# Reshaping a minibinder against shikimate kinase

The target was shikimate kinase from Candidatus Nomurabacteria, an enzyme of the pathway that supplies aromatic amino acids. The site combined loops with neighboring helices and strands, offering aromatic and aliphatic surfaces interspersed with charged side chains.

Target sequence: MRKIYYVTGVSGTGKTTVTKELNKRGIFAIDQDSKEYGLCSWKHNKTMRNAKFEYGIGKEFLEANDWYCDIEKLKKILNENEKISFVCGVSANQDEYLNLFDKVFLLQCPLETLVKRIDEREDHQFGKHQSEKEHILNWYKDFPQNLIDKGAIVINNINPINIVVDKILKNIS

Starting minibinder, 64 residues in three helices: MSIKEFLKKTGLSAEELISILLDLADEVARMGKSGEISKDEGFDRIIFLSYLISNVRKVKREQQ

Backbone model:
Amino acid sequence: MRKIYYVTGVSGTGKTTVTKELNKRGIFAIDQDSKEYGLCSWKHNKTMRNAKFEYGIGKEFLEANDWYCDIEKLKKILNENEKISFVCGVSANQDEYLNLFDKVFLLQCPLETLVKRIDEREDHQFGKHQSEKEHILNWYKDFPQNLIDKGAIVINNINPINIVVDKILKNIS
Amino acid sequence: MSIKEFLKKTGLSAEELISILLDLADEVARMGKSGEISKDEGFDRIIFLSYLISNVRKVKREQQ
């Protein structure tokens, strides 16, 4: 009768904050990106060869590489560690393993700062028309709809972490 | 709304949306390098953009 939950999206404080608060409350949660478990890595999206992320390389890196979860390793860790109740993270292939979890929680991702910084760039055409900016901003706020259509529970991540986790825990029985 | 619905509503191609998301990745990388956001925040945003781009690529393949 073990129940396992997935928390995905991006918080303004990072995914480790949700994991830490759950563990502080005695609920065993793992950070999917933790080196401790080695669940995820950058993989070339055509060859699946390992790639190494370096700060300062954004566009070229994501053009060629995905943040990928090793699904068989995830299954093994969950099977070998019956205390794990939460996995917190995101990966490019997560649609392939969400069915392992009894519920999925989606934290809203703040976008406004990113769009604003793009507007300030002179050497790029993104957002030079107000209507294009508004369309992208509205889409980004609504993009997680595919997860919501699959039954994900949306948690508004503008509150203190204790309230965010309170809301998550209210949705489990 | 779904990616397919968004592309239809805006008139953007999947390729154009991917290009926009890649430009956002460059801004996140710059913000992380400059210290405007922490390295952990930068990493979290980059892996989320990887997820978004992967989903647009799936839609692009389905349309071909």
């Amino acid at each position: 009768m073990r129940k396992i939950y997935y928390v995905t999206g991006v918080s303004g404080t990072g995914k480790t904050t949700v994991t830490k608060e759950l563990n502080k409350r005695g609920i065993f949660a793992i950070d999917q990106d933790s080196k401790e478990y080695g669940l995820c890595s950058w993989k070339h999206n055509k060859t699946m060869r390992n790639a190494k992320f370096e700060y300062g390389i954004g566009k070229e890196f994501l053009e060629a590489n995905d943040w990928y979860c090793d699904i068989e390793k995830l299954k093994k860790i969950l099977n070998e560690n019956e205390k794990i109740s939460f996995v917190c993270g995101v990966s490019a292939n997560q649609d392939e393993y969400l069915n392992l979890f009894d519920k999925v929680f989606l934290l809203q991702c703040p976008l406004e700062t990113l769009v604003k910084r793009i507007d300030e760039r002179e050497d790029h055409q993104f957002g030079k028309h107000q209507s294009e900016k508004e369309h992208i901003l509205n889409w980004y706020k609504d993009f997680p709809q595919n997860l919501i259509d699959k039954g994900a529970i949306v948690i508004n991540n503008i509150n203190p972490i204790n309230i965010v986790v309170d809301k998550i825990l209210k949705n489990i029985s | 709304m779904s990616i397919k619905e968004f592309l239809k509503k805006t008139g953007l191609s999947a390729e154009e949306l991917i290009s926009i998301l890649l430009d956002l990745a460059d801004e996140v990388a710059r913000m992380g390098k400059s210290g405007e956001i922490s390295k952990d925040e930068g990493f979290d945003r980059i892996i989320f953009l990887s997820y978004l781009i992967s989903n647009v690529r799936k839609v692009k393949r389905e349309q071909q």

None of these binders was made or assayed, so all structures and binding effects are predictions. Each variant was built on the running best and compared with it. Swapped residues always belong to the binder, and the partners they touch belong to the target.

## The central contacts of helices 2 and 3

Ala25Leu enlarged a helix 2 residue that rested against target Gly58 and Leu62. The variant was predicted to bind far worse, and it could not be placed reliably on the target. Alanine lets a helix approach a neighboring backbone closely, so leucine probably needed more room than was available.

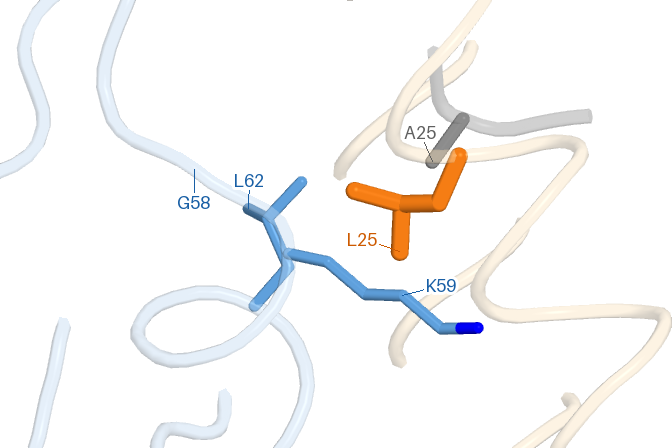
Ala25Leu, with the old side chain in gray, the new one in orange, and target Gly58, Lys59 and Leu62 in blue. In every panel, a dashed line is a polar contact in that particular model; a bond that most other predictions lack is treated as absent in the text.

Ile47Lys put a charge on helix 3, where isoleucine had touched target Trp42, Trp67 and Val90. The calculation favored it, and it became the running best. Lysine kept those partners and added a salt bridge to target Asp33. Its hydrocarbon stem apparently stood in for isoleucine while its amine reached the acid. Nearby, target Asp95 traded a salt bridge with binder Lys58 for a hydrogen bond with binder Tyr51.

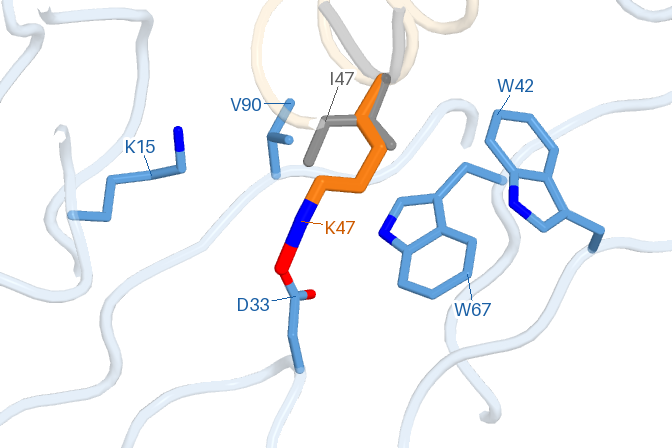
Ile47Lys among target Asp33, Trp42, Trp67 and Val90.

Asp23Ser removed a helix 2 salt bridge to target Lys59. The swap was predicted to be harmless but offered no gain, so it was not kept. Serine only grazed target Gln125 and Phe126, suggesting that the bridge had contributed little.

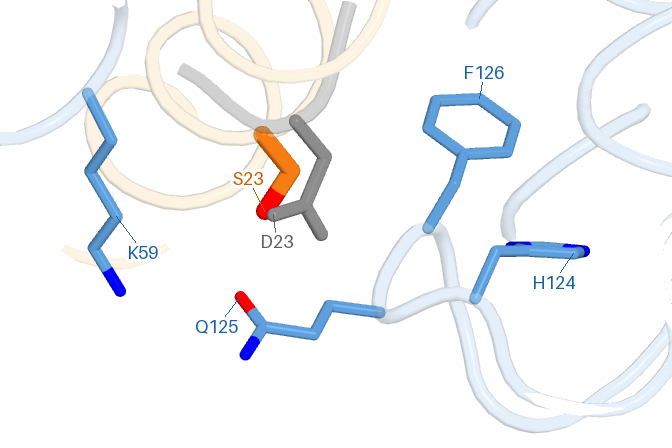
Asp23Ser near target Lys59, Gln125 and Phe126.

Thr10Asn+Leu22Phe+Ala25Arg+Arg57Ile involved all three helices. Thr10 had touched target His135, while Leu22 and Ala25 lay along the target stretch from Gly58 to Glu63. Arg57 had hydrogen-bonded to that stretch's backbone and paired with target Asp66. The combination was far inferior by the score, and no dependable bound arrangement emerged. Crowding at position 25 was again plausible, although losing the Arg57 bonds could also have mattered.

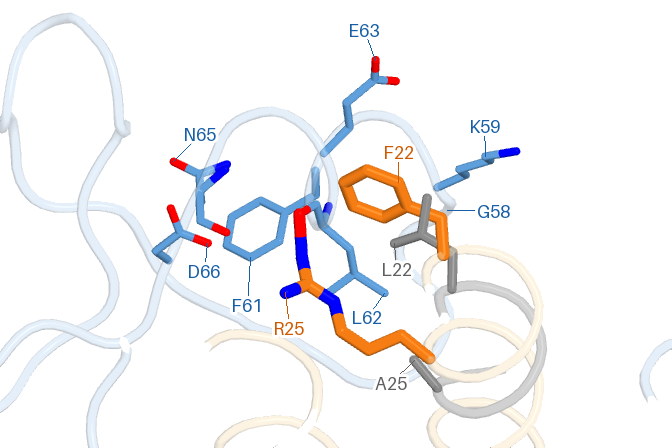
Ala25Arg and Leu22Phe beside target Gly58, Lys59, Leu62 and Glu63.

Lys39Phe+Phe48Asp+Asn55Gln ran along helix 3. Lys39 had leaned on target Tyr55, Phe48 had covered Gly9 and Val10, and Asn55 had just reached Ala92 and Asp95. This variant was predicted to bind worse. Phe39 added target Phe53, Asp48 hydrogen-bonded to Ser11, and Gln55 bonded to Asp95. Losses elsewhere, including the salt bridge from binder Glu36 to target Arg117, may have outweighed these gains.

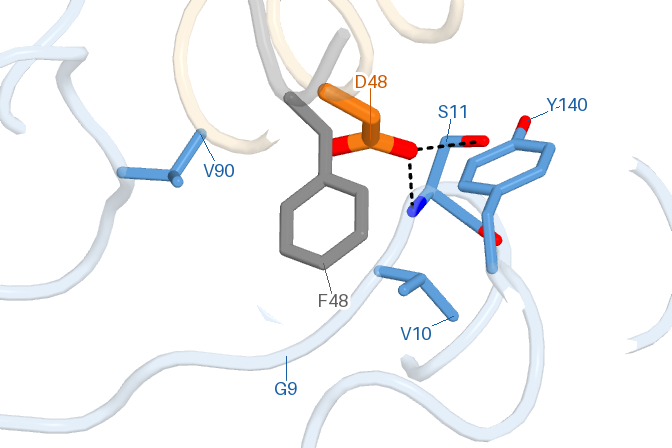
Phe48Asp with target Gly9, Val10, Ser11 and Tyr140.

## The aromatic surfaces facing helices 1 and 3

Phe43Glu replaced a helix 3 ring that lay against target Phe53. The calculation was indifferent, and the running best stayed. Glutamate touched the same residue, so an aromatic side chain seemed unnecessary here.

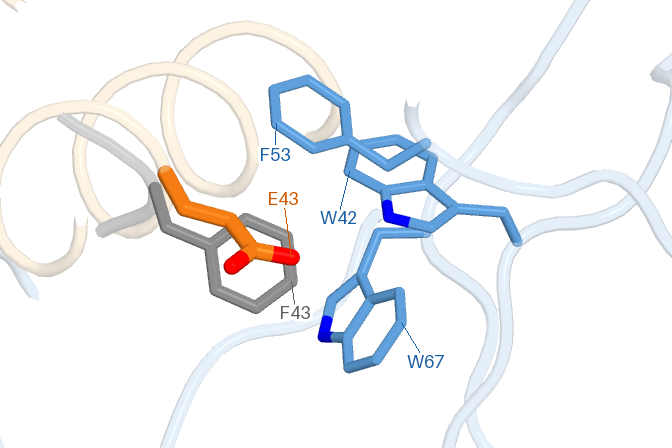
Phe43Glu near target Trp42, Phe53 and Trp67.

Phe6Leu+Gly42Ala+Phe43Glu combined that swap with two others. On helix 1, Phe6 had contacted target His135, Ile136 and Trp139, while on helix 3, Gly42 had skimmed target Tyr55. The set was predicted to be helpful, and all three swaps were carried forward. Leu6 and Glu43 kept their predecessors' partners, and binder Asp23 gained a salt bridge to target Arg121. Ala42 made no lasting contact but may have steadied its helix, as alanine often does in place of glycine. Its contribution was never isolated.

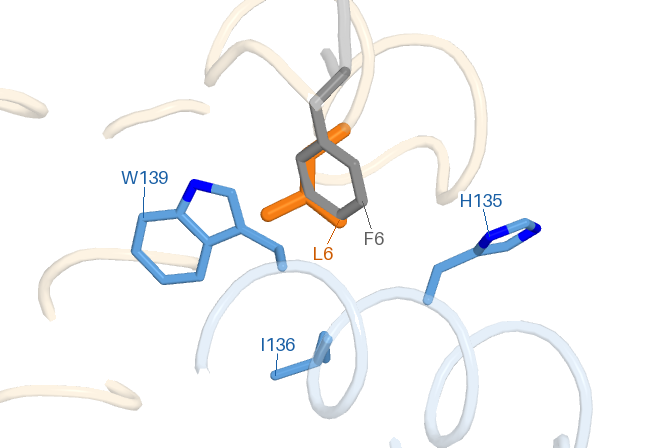
Phe6Leu against target His135, Ile136 and Trp139.

Leu6Tyr+Ile20Tyr+Leu24Ile+Glu27Tyr altered the same helix 1 contact and part of helix 2. There, Ile20 had touched target Phe126, Leu24 had met Leu114 and Arg117, and Glu27 had formed a salt bridge with Arg117. The calculation disfavored the variant. Tyr6 bonded to the backbone of target His135, but binder Lys9 and Thr10 lost their hold on that residue. All three helix 2 positions changed partners, with Tyr27 resting on target Arg121. The added bulk may have shifted the helices, and the lost salt bridge may have added to the cost.

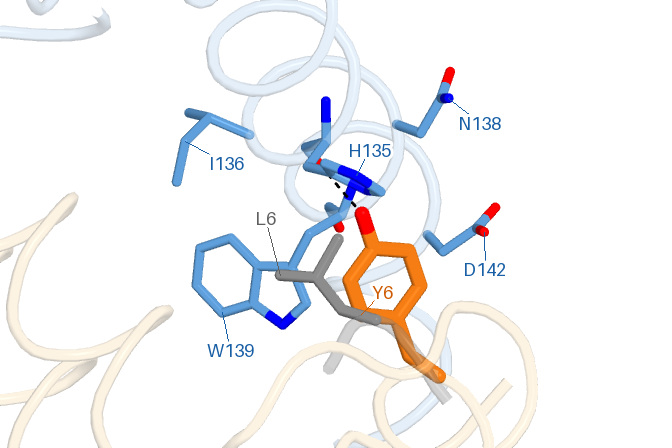
Leu6Tyr beside target His135, Asn138 and Trp139.

Phe48Asp, now alone, removed the ring from target Gly9, Val10 and Cys109. It was predicted to bind about as well and was not adopted. Aspartate stayed against Val10 and hydrogen-bonded to both the backbone and side chain of target Ser11. Polar bonds to this loop apparently compensated for the lost packing.

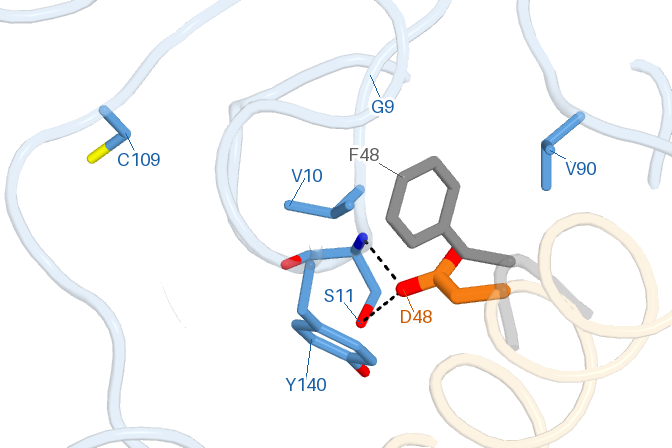
Phe48Asp with target Gly9, Val10, Ser11 and Cys109.

## The two flanks of helix 2

Leu12Phe+Asp23Tyr+Ala29Asn+Leu52Trp enlarged four side chains. Leu12, in a loop, had touched target Phe126, and Asp23 had paired with Lys59 and Arg121. Ala29 had sat against target Gly56, and Leu52 on helix 3 against Tyr140 and Phe143. Together the swaps were predicted to be very harmful. Phe12 moved to target Glu132, Tyr23 exchanged its salt bridges for contact with Ile118, and Trp52 kept only Phe143. Asn29 gained hydrogen bonds to target Tyr55 and Gly56. Lost charge pairing and disturbed packing were plausible causes, but no single swap could be blamed.

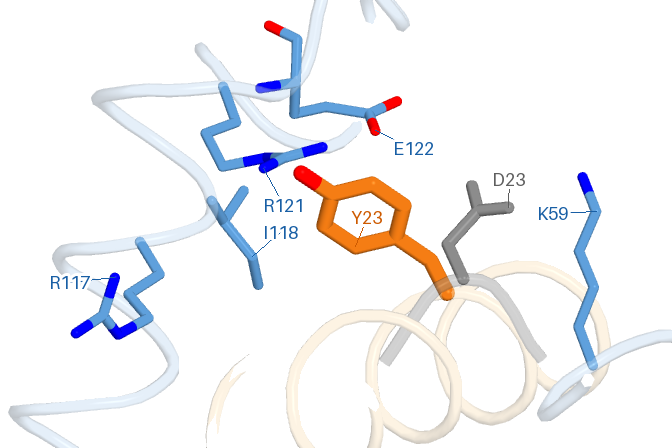
Asp23Tyr among target Lys59, Ile118 and Arg121.

Leu22Glu+Asp26Glu+Ala29Tyr followed one face of helix 2. Leu22 had nestled against target Lys59, Leu62 and Glu63, Asp26 had bonded to the Lys59 backbone, and Ala29 had touched Gly56. The variant was inferior by the score. Glu22 sat near the like charge of target Glu63, and the longer Glu26 lost the backbone bond. Although Tyr29 engaged target Tyr55 and Gly56, binder Ala25 lost Gly58 and Leu62, suggesting that this face no longer fitted closely.

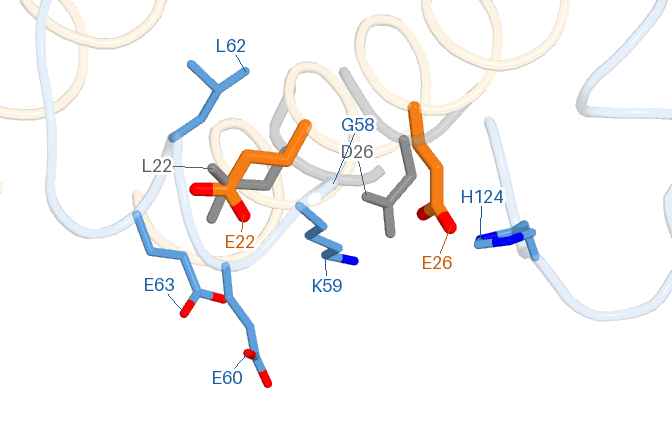
Leu22Glu and Asp26Glu opposite target Lys59, Glu60, Leu62 and Glu63.

Leu22Gln+Met31Leu+Asp40Met changed that leucine again, along with Met31, which had touched target Thr113, and Asp40 on helix 3, which had brushed Tyr55. It was predicted to bind worse. Gln22 retained leucine's partners, Leu31 met target Arg117, and Met40 scarcely reached Gly12 and Gly14. Binder Ala25 again lost target Gly58, but the contacts gave no clear explanation.

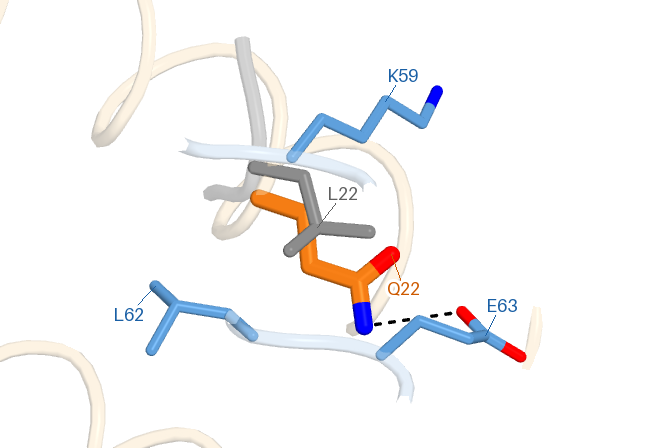
Leu22Gln beside target Lys59, Leu62 and Glu63.

## Helix 3 and the neighboring contacts

Glu27Asp+Arg45His+Ile46Ala+Asn55Gln combined one helix 2 swap with three on helix 3. Glu27 had paired with target Arg117, and Arg45 had bonded to Thr113. Ile46 had contacted target Trp42, Phe53 and Leu62, and Asn55 had lain on Phe143. Superior by the score, this variant became the running best. Asp27 paired with target Arg121, His45 made only faint contact, Ala46 met Trp42 and Ile57, and Gln55 bonded to Asp95 and Asn146. Binder Phe48 and Leu49 also reached target Tyr140. Smaller side chains may have let helix 3 settle differently, though the gain belonged to the whole set.

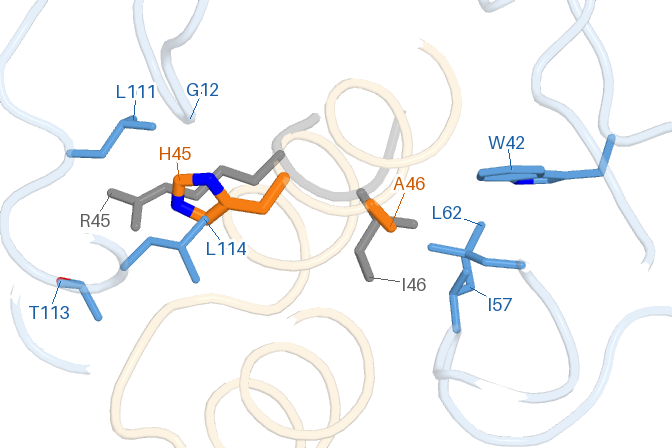
Ile46Ala and Arg45His with target Trp42, Ile57, Leu62, Thr113 and Leu114.

Asp44Ser removed an acid that touched target Gly12 and lay close to Asp33. The swap was predicted to be harmless, without enough benefit to be kept. Serine only skirted target Val10 and Gly12, so any relief from repulsion may have been offset by looser contact.

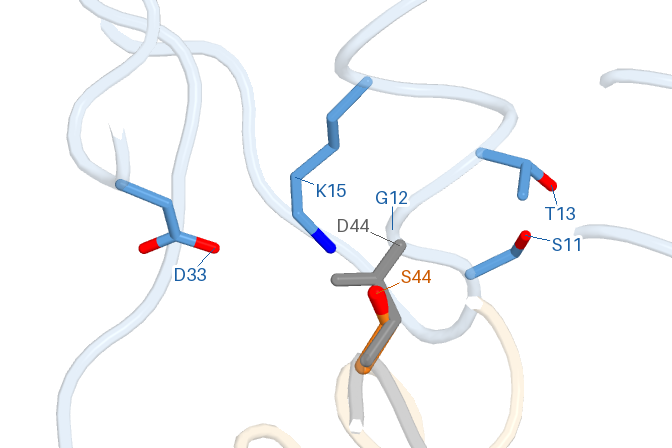
Asp44Ser near target Gly12, Lys15 and Asp33.

Lys9Arg+Ala25Ile+Phe48Leu+Leu52Ile changed shapes while preserving charge. Lys9 had touched target His135, and Ala25 had faced Gly58 and Leu62. Phe48 had spanned target Gly9, Val10, Tyr140 and Phe143, while Leu52 met Trp139 and Tyr140. The set was predicted to be harmful. Arg9 had no steady partner and Leu48 retained only Val10, whereas Ile25 added target Lys59 and Ile52 added Phe143. Leucine may have surrendered the ring's packing without supplying aspartate's hydrogen bonds, and bulk at position 25 remained a suspect.

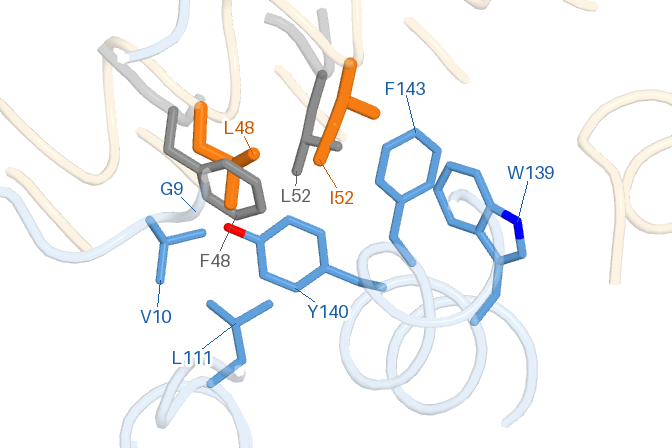
Phe48Leu and Leu52Ile among target Val10, Trp139, Tyr140 and Phe143.

Leu6Phe restored the original ring where leucine touched target His135, Ile136 and Trp139. The two designs were about level by the score, so leucine stayed. Phenylalanine reached the same partners, suggesting that either hydrophobic side chain suited this patch.

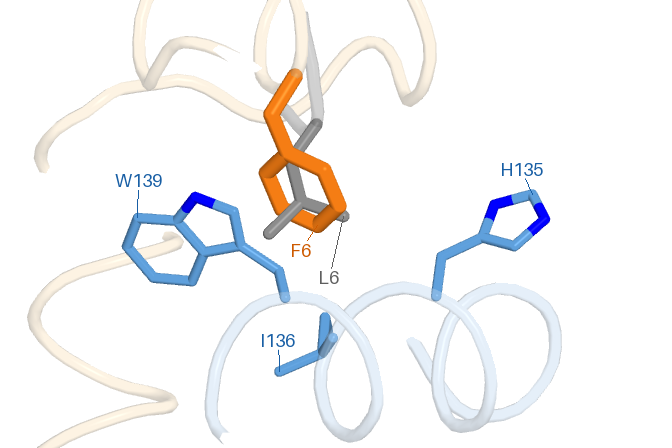
Leu6Phe against target His135, Ile136 and Trp139.

Leu6Phe+Leu24Ile+Phe48Asp joined that reversal to swaps at Leu24, which touched target Ile118, and Phe48, which spanned Gly9, Val10, Tyr140 and Phe143. Predicted binding was essentially unchanged, and the running best stood. Phe6 and Ile24 kept the existing partners, while Asp48 again bonded to target Ser11, consistent with an even trade between packing and hydrogen bonding.

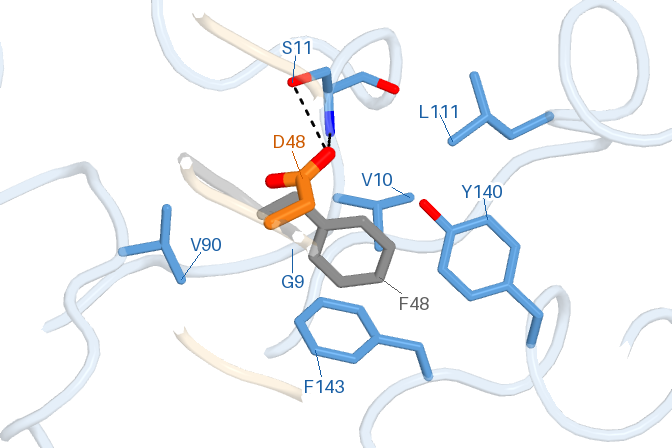
Phe48Asp beside target Val10, Ser11, Tyr140 and Phe143.

## The interface as a whole

The best design carried Phe6Leu+Glu27Asp+Gly42Ala+Phe43Glu+Arg45His+Ile46Ala+Ile47Lys+Asn55Gln and was predicted to bind far better than the start, with a confidently modelled interface.

Its sequence: MSIKELLKKTGLSAEELISILLDLADDVARMGKSGEISKDEAEDHAKFLSYLISQVRKVKREQQ

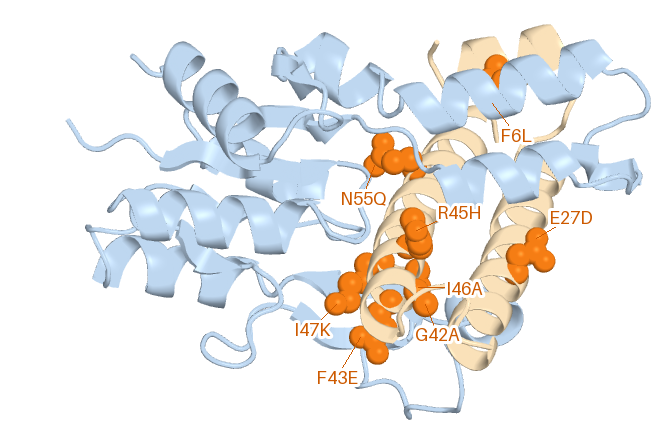
The final complex, with the target in pale blue, the binder in pale orange, and side chains that differ from the start as orange spheres.

On helix 3, the predictions favored lysine at binder position 47, lying across target Trp42 and Trp67 to reach Asp33. This was the only swap predicted to help on its own. Binder Tyr51 and Leu52 supplied hydrophobic packing, while Ser50, Ser54 and Arg57 bonded to the target backbone. Position 48 accepted either phenylalanine for packing or aspartate for bonding to target Ser11. Binder Asp27, His45, Ala46 and Gln55 were favored as a group.

On the other helices, the predictions favored leucine or phenylalanine at binder position 6, against target Trp139, and a close fit of binder Leu22, Ala25 and Asp26 along target Gly58 to Glu63. Serine was tolerated at binder positions 23 and 44, as was glutamate at 43. The clearest thing to avoid was a larger side chain at position 25. Replacing Leu22 or adding several bulky aromatics at once was also disfavored, although that evidence came only from combined swaps.